Shaping a nanobody to the surface of a HicA toxin

This site posed a problem of mixed chemistry: a binder had to cover a greasy patch on a helix while accommodating the charged and polar groups on that helix and on the neighbouring strands. The target was a HicA family toxin from a Bacteroidota type II toxin-antitoxin system, and the binder was a nanobody. Nothing was tested at the bench, and all structures and binding effects here are model predictions.

Target sequence: MFKSRKITTFVVSNKNNMNRYKVKEVIKLLEEDGWVLMTTKGDHRQFKHPTKKGKVTVRGKPSETLDQFLLNSIWKQAGWR

Starting nanobody: QVQLQESGGGTVQPGGSLKLSCSAAPELIPGLRLMGWFRQAPGQEREFVAGIEWDDGSAYYADSVKGRFTISRDNAMNAVYLQMNSVKAEDTAVYYCAALVFYDDGDFQTQYRYWGQGTQVTVSS

The two are predicted to dock like this:
């Protein structure tokens, strides 16, 4: 619970400083918040959370940098915004 | 088949205004989550400009356009708009509409990203 709140608060307060995450970094943040990789098909990864509704989809090579368009989508899916 | 159709590009003087439009094909709407604008000047990488969440209208901007550009949506027309005010020479670029669409078959959620063909904006005195 505190980890989730800290991640959400940190992201909102540091949006401009954090708009260049790599795929692998986003996956780590999801795992730290309790999201579990359930399925991988091609470059698509589907995460689910034991106590949160919905899914999170993350596409791309681990070293690939995500633009703000994709990051905002992931944050919303994860409930971080 | 055209998925995203941009319009409104053209030539504008520095300090002037221009409004871009983008309409989404009806088949995108059920899974549509985000729409937005990117731009690309010659010899440069395509860069994010502005985005809007389709469900609640939350908008966000690149620092370079914040305070000068406004993104909006019209759900009835399946469209987004980019109001460009106080334009500068550095805003000269091809502007691309983008959409992020999700298809969920119950077991797996597939993410698609669509691009328009682009519309030229030229800021010249």
């Amino acid at each position: 619970m505190f980890k989730s709140r800290k991640i959400t608060t940190f992201v909102v307060s540091n949006k401009n400083n954090m708009n260049r995450y790599k795929v692998k970094e986003v996956i780590k943040l999801l795992e730290e918040d309790g999201w579990v990789l359930m399925t991988t098909k091609g470059d698509h990864r589907q995460f689910k959370h034991p106590t949160k509704k919905g899914k999170v989809t993350v596409r791309g090579k681990p070293s690939e940098t995500l633009d703000q368009f994709l990051l905002n989508s992931i944050w919303k899916q994860a409930g971080w915004r | 088949q055209v998925q995203l159709q941009e319009s409104g590009g053209g030539t504008v003087q520095p300090g002037g205004s221009l409004k871009l439009s983008c309409s989404a094909a009806p088949e995108l709407i059920p899974g549509l989550r985000l729409m937005g604008w990117f731009r690309q000047a010659p010899g440069q990488e395509r860069e994010f400009v502005a985005g809007i969440e389709w469900d609640d209208g939350s908008a966000y901007y690149a620092d370079s356009v914040k305070g000068r550009f406004t993104i909006s949506r019209d759900n009835a027309m399946n469209a987004v708009y980019l109001q460009m005010n106080s334009v500068k020479a550095e805003d000269t670029a091809v502007y691309y509409c983008a959409a992020l669409v999700f298809y969920d078959d119950g077991d797996f959620q597939t993410q698609y990203r669509y691009w328009g063909q682009g519309t030229q904006v030229t800021v010249s005195s």

Numbering is sequential along each chain and follows no antibody scheme. Each design was made from, and compared with, the best so far, called the incumbent. All substitutions were in the nanobody.

The first design changed Arg33 to Ser in CDR1, and Glu53 to Lys and Tyr60 to Ala in CDR2. Arg33 had grazed the toxin's Gln77, Glu53 had formed salt bridges with its Lys76 and Arg81, and Tyr60 had rested against its Asn72. Predicted affinity was far lower, and no reliable binding mode emerged. A lysine facing positive charges was a plausible culprit, though the substitutions were not separated.

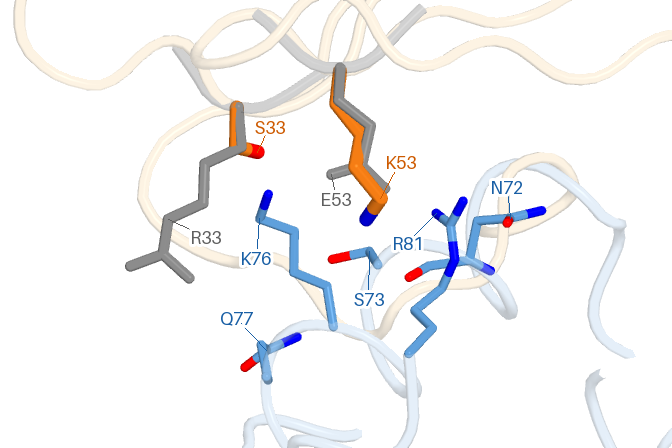
Glu53 to Lys and Arg33 to Ser, overlaid on the earlier pose near Lys76, Gln77 and Arg81, with old side chains gray, new ones orange and toxin residues blue. Throughout, dashed lines are the polar contacts of just the one model drawn; some don't hold up in repeat predictions, and the text doesn't count them.

In CDR3, Gln109 to Asn shortened a side chain that hydrogen bonded to the toxin's Thr57 and Gln77, while its backbone bound Gln46. This was predicted to be neutral. The side-chain bonds disappeared, but backbone bonds to Gln46 and Thr57, with another from the nanobody's Asp107 to Gln46, may have compensated.

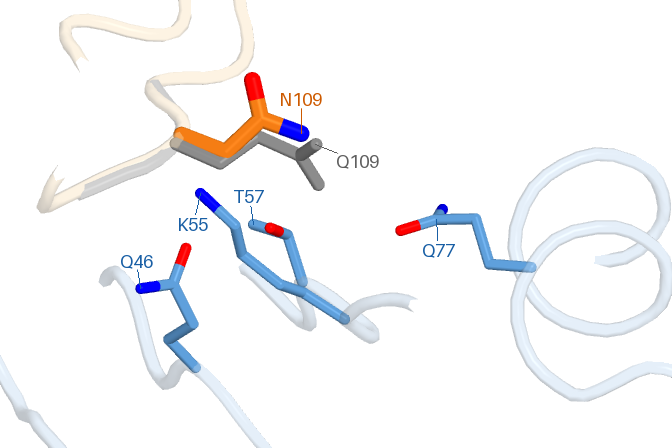
Gln109 to Asn beside the toxin's Gln46, Thr57 and Gln77.

Leu100 to Met came with Thr110 to Ser, both in CDR3. The leucine had lain against the toxin's hydrophobic Phe69 and Leu70, the threonine against His44. The design was predicted to bind more weakly. Methionine kept the same partners and serine only brushed His44, so a looser fit at either position could have been responsible.

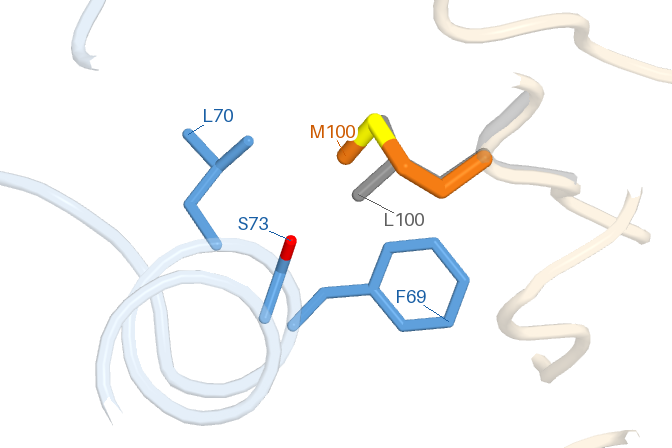
Leu100 to Met near the toxin's Phe69 and Leu70.

Arg113 to Gln altered a CDR3 residue that paired with the toxin's Asp67 and also leaned on Phe69 and Leu70. The substitution was predicted to be strongly deleterious, and the complex could not be modelled with confidence. Arginine probably suited this spot by offering both a charge and a long, partly nonpolar chain.

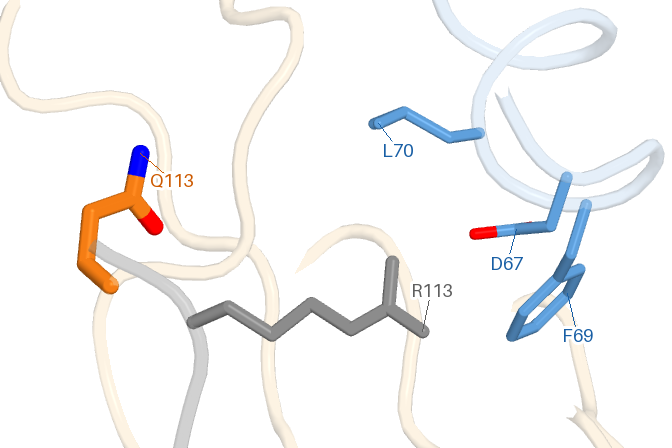
Arg113 to Gln by the toxin's Asp67, Phe69 and Leu70.

Next came Phe108 to Asp, where the CDR3 ring had covered Thr39, Lys41, His44 and Gln46 on the toxin's strands. Predicted affinity was lower. Aspartate gained a salt bridge to Lys41 and a hydrogen bond to Thr39, and nearby backbone bonded to Lys55, but the His44 contact was gone. Broad aromatic coverage seemed worth more than these polar additions.

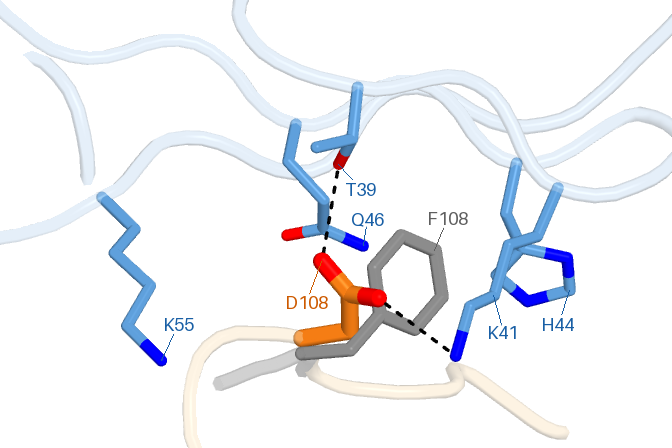
Phe108 to Asp among the toxin's Thr39, Lys41, His44 and Gln46.

Another design combined Leu100 to Tyr, Phe108 to Leu and Arg113 to Ser, changing the contacts with the toxin's Phe69 and Leu70, its strands and its Asp67. It was predicted to bind much more weakly and had no dependable placement. Losing the arginine might have sufficed, leaving the other effects unknown.

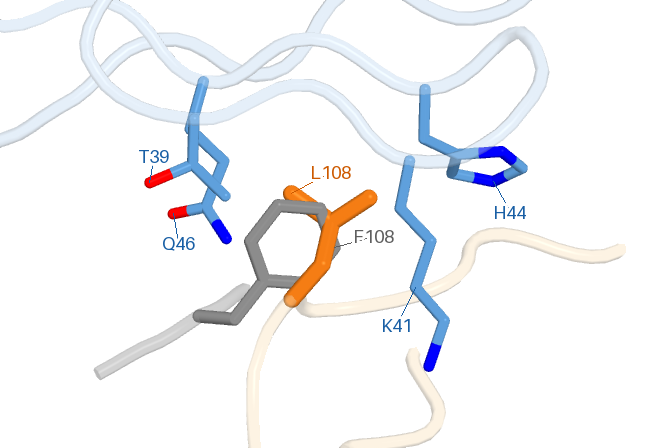
Phe108 to Leu facing the toxin's Thr39, Lys41, His44 and Gln46.

Glu53 to Tyr was paired with Tyr112 to Glu in CDR3. Glu53 had bridged to the toxin's Lys76 and Arg81, whereas Tyr112 had no lasting contact. The pair was predicted to be beneficial and became the incumbent. Tyr53 lay along Asn72, Lys76 and Arg81, hydrogen bonding to Asn72 and Arg81, and Glu112 formed a salt bridge with Arg59. Either gain could have outweighed the lost interactions, which included Gln109's bond to Gln77.

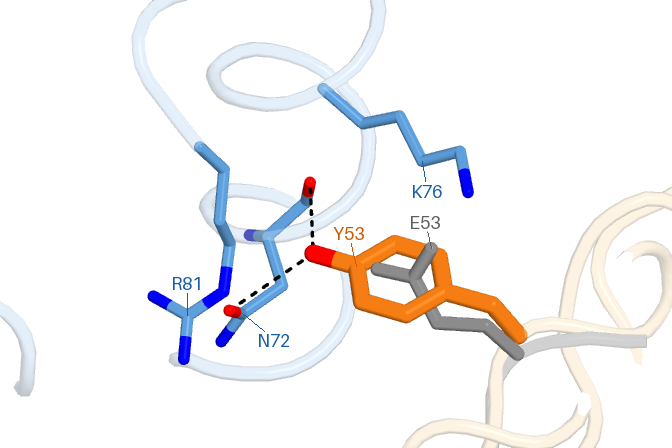
Glu53 to Tyr beside the toxin's Asn72, Lys76 and Arg81.

Asp56 to Ser, in CDR2, and Thr110 to Gln replaced residues that had paired with the toxin's Lys76 and touched its His44, respectively. Predicted affinity was essentially unchanged. Ser56 scarcely reached Lys76, while Gln110 still met His44. The salt bridge looked dispensable, perhaps because the nanobody's Asp55 served the same lysine.

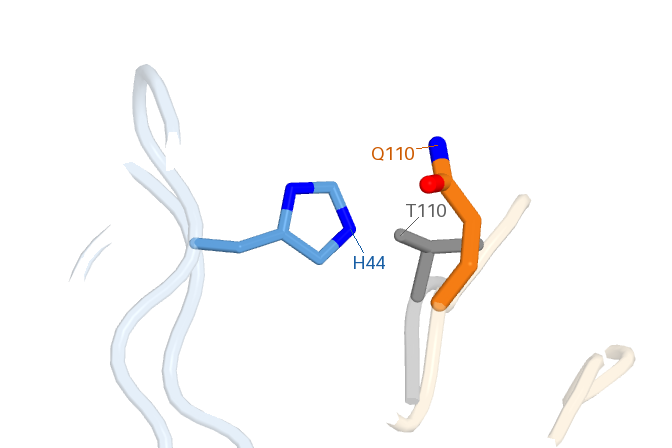
Thr110 to Gln next to the toxin's His44.

Leu34 to Glu put an acid in CDR1, where leucine had contacted the toxin's Phe69 and Ser73. This design was predicted to bind more tightly and took over as incumbent. Glutamate kept both contacts and added hydrogen bonds to the side chain and backbone of Ser73. The position apparently lay at the patch's edge, where a polar tip could be useful.

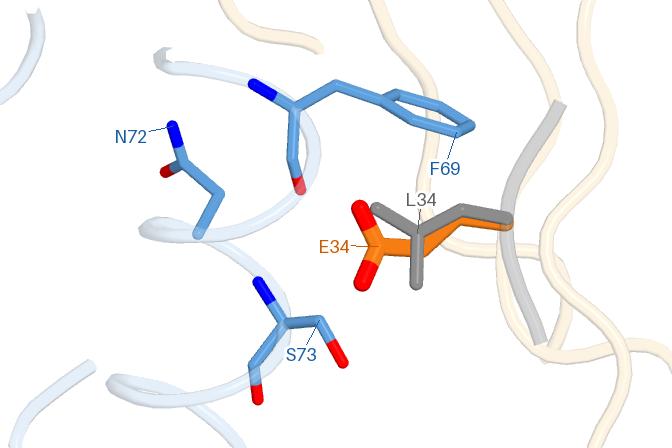
Leu34 to Glu near the toxin's Phe69, Asn72 and Ser73.

Tyr53 to Glu, with Thr110 to Ser, exchanged the ring lying along the toxin's Asn72, Lys76 and Arg81 and trimmed the His44 contact. The combination was predicted to be neutral and was not kept. Glu53 regained its salt bridges and bonded to Asn72, while Ser110 stayed against His44. Either residue seemed workable at 53, hinting that Glu112 had mattered in the earlier gain.

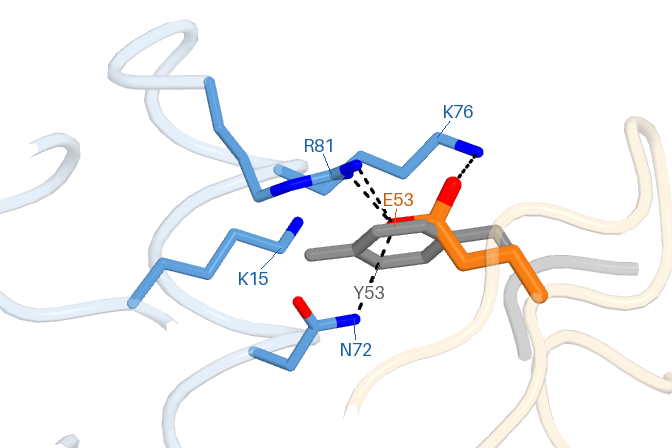
Tyr53 to Glu with the toxin's Asn72, Lys76 and Arg81.

Glu34 to Asp, Thr110 to Ser and Gln111 to Tyr came together. Glu34 had engaged the toxin's Phe69 and Ser73, and Thr110 its His44. In CDR3, Gln111 had touched Arg59 and made backbone bonds to His44 and Arg59. Predicted affinity was higher, making this the incumbent. Tyr111 kept those bonds and spread across Thr57, Arg59 and Leu70, Ser110 retained His44, and Asp34 held only Phe69. Gln109 also recovered its bond to Gln77. The ring's wider coverage was a likely contributor, although it was never tested alone.

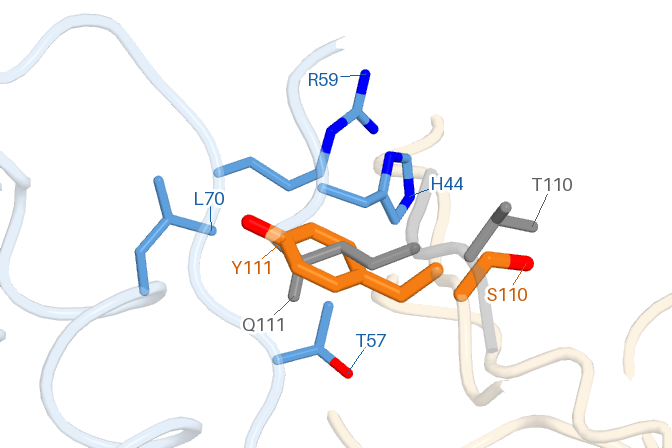
Gln111 to Tyr and Thr110 to Ser by the toxin's His44, Thr57, Arg59 and Leu70.

Asp56 to Gly and Gln109 to Ser removed side chains that had reached the toxin's Lys76 and its Lys55, Thr57 and Gln77, respectively. The predicted effect was neutral. Gly56 made no lasting contact, and even Asp55 lost its bridge to Lys76, so those charge pairs apparently contributed little. Ser109 preserved the backbone bonds to Gln46 and Thr57, probably this position's main job.

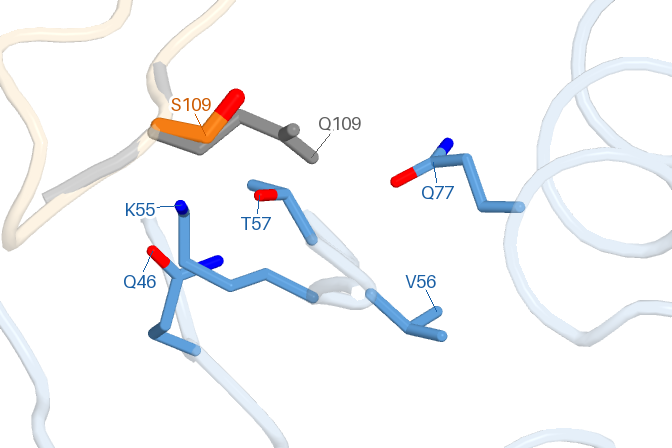
Gln109 to Ser near the toxin's Gln46, Lys55, Thr57 and Gln77.

Leu100 to Lys and Phe108 to Thr changed the leucine on the toxin's Phe69 and Leu70 and the ring over its strands. Together they were predicted to be severely deleterious, with no trustworthy complex. A charge against the greasy patch and reduced strand coverage could both have hurt.

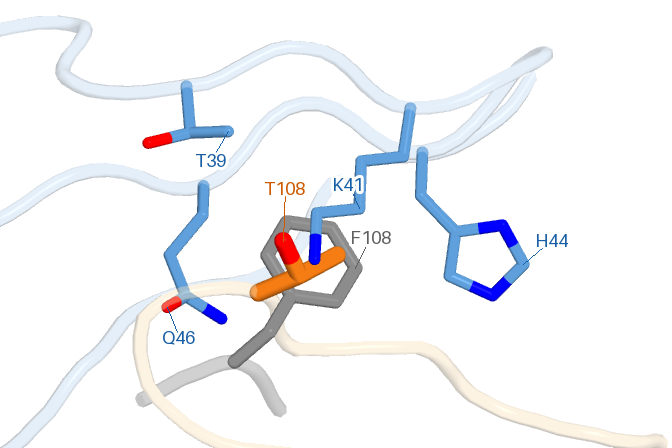
Phe108 to Thr, overlaid on the earlier pose near the toxin's Thr39, Lys41, His44 and Gln46.

A further design carried Tyr53 to Ile, Phe102 to Leu and Phe108 to Ala. These rings had met the toxin's Asn72, Lys76 and Arg81, its Gln77, and its strands, respectively. Predicted affinity was much lower. Ile53 retained only Lys76, Leu102 lost steady contact, and Ala108 kept just Lys41 and Gln46. Tyr111 and Arg113 also lost interactions, suggesting that CDR3 had loosened more widely.

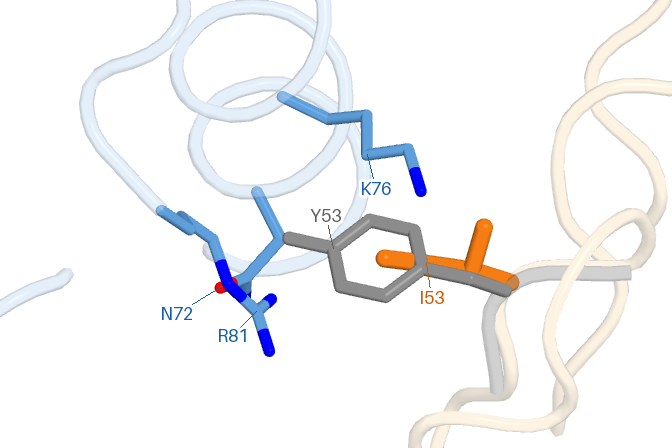
Tyr53 to Ile beside the toxin's Asn72, Lys76 and Arg81.

Asp34 to Asn removed the charge from a residue touching the toxin's Phe69. It was predicted to bind about as tightly. Asparagine kept that contact, so negative charge here seemed unnecessary.

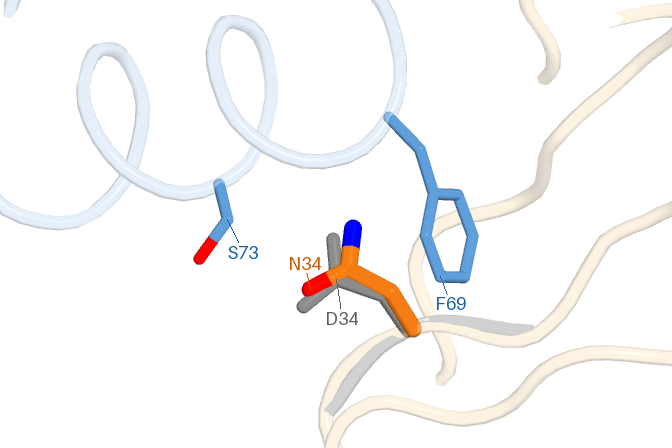
Asp34 to Asn near the toxin's Phe69 and Ser73.

Asp56 to Val placed a nonpolar group where aspartate had paired with the toxin's Lys76. Predicted affinity hardly moved. Valine only skimmed the lysine, consistent with a permissive, peripheral position.

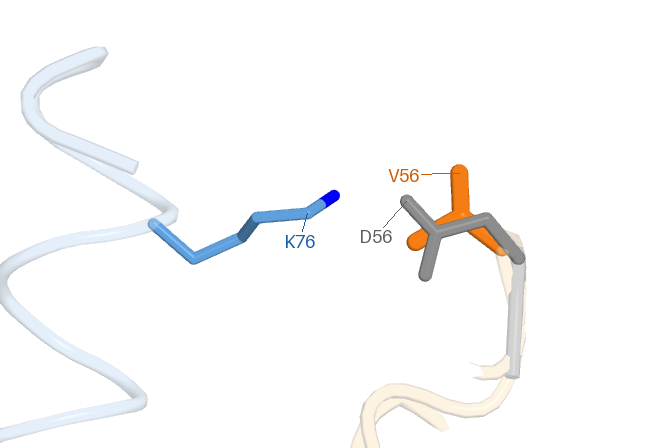
Asp56 to Val next to the toxin's Lys76.

Tyr111 to Thr and Arg113 to Leu replaced the ring across the toxin's Thr57, Arg59 and Leu70 and the partner of its Asp67. The design was predicted to bind far more weakly, and its placement was uncertain. Hydrophobicity alone may not have replaced arginine, though the missing ring confounded that reading.

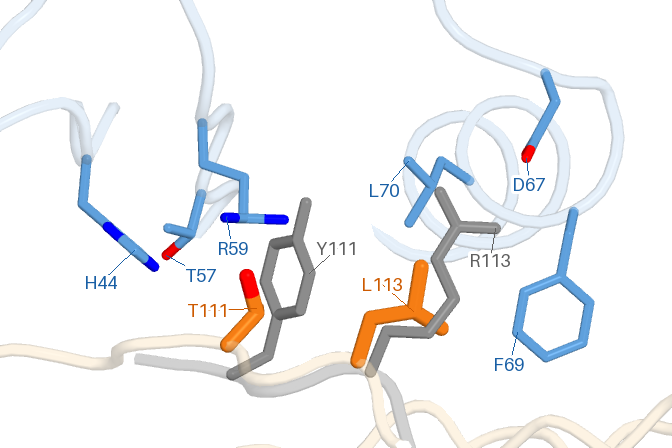
Tyr111 to Thr and Arg113 to Leu near the toxin's Arg59, Asp67, Phe69 and Leu70.

Leu100 to Arg changed only the residue against the toxin's Phe69 and Leu70. It was predicted to be highly deleterious, and no convincing binding mode remained. This spot probably could not accommodate a long, charged side chain.

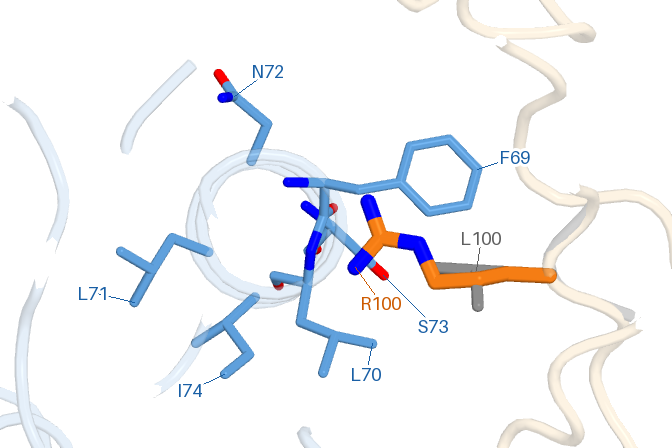
Leu100 to Arg, overlaid on the earlier pose near the toxin's Phe69, Leu70 and Ser73.

The best design overall carried Leu34 to Asp, Glu53 to Tyr, Thr110 to Ser, Gln111 to Tyr and Tyr112 to Glu. It was predicted to bind far more tightly than the starting nanobody, with a confidently modelled interface.

Final nanobody: QVQLQESGGGTVQPGGSLKLSCSAAPELIPGLRDMGWFRQAPGQEREFVAGIYWDDGSAYYADSVKGRFTISRDNAMNAVYLQMNSVKAEDTAVYYCAALVFYDDGDFQSYERYWGQGTQVTVSS

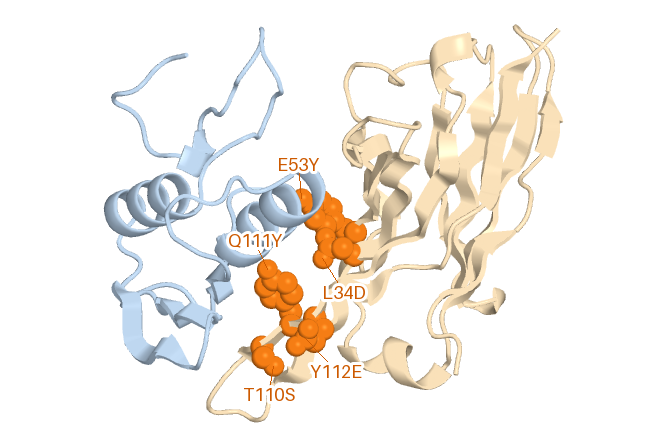
The final complex, with the toxin pale blue, the nanobody pale orange and side chains differing from the start as orange spheres.

The predictions favored a nanobody that covered the toxin's Phe69 and Leu70 with Leu100, paired Arg113 with Asp67, and laid Phe108 over the strands. The framework's Phe38 and Phe48 also met Phe69 but were never varied. Backbone bonds from positions 109 and 111 held the strands, and Tyr111 and Glu112 around the toxin's Arg59 each arrived in a design with higher predicted affinity. Position 34 favored a polar side chain, position 53 accepted tyrosine or glutamate, and side chains at 56, 109 and 110 allowed some latitude. The predictions argued against positive charge at 100, replacing Arg113, shrinking Phe108 and, less certainly, placing lysine opposite the toxin's Lys76 and Arg81.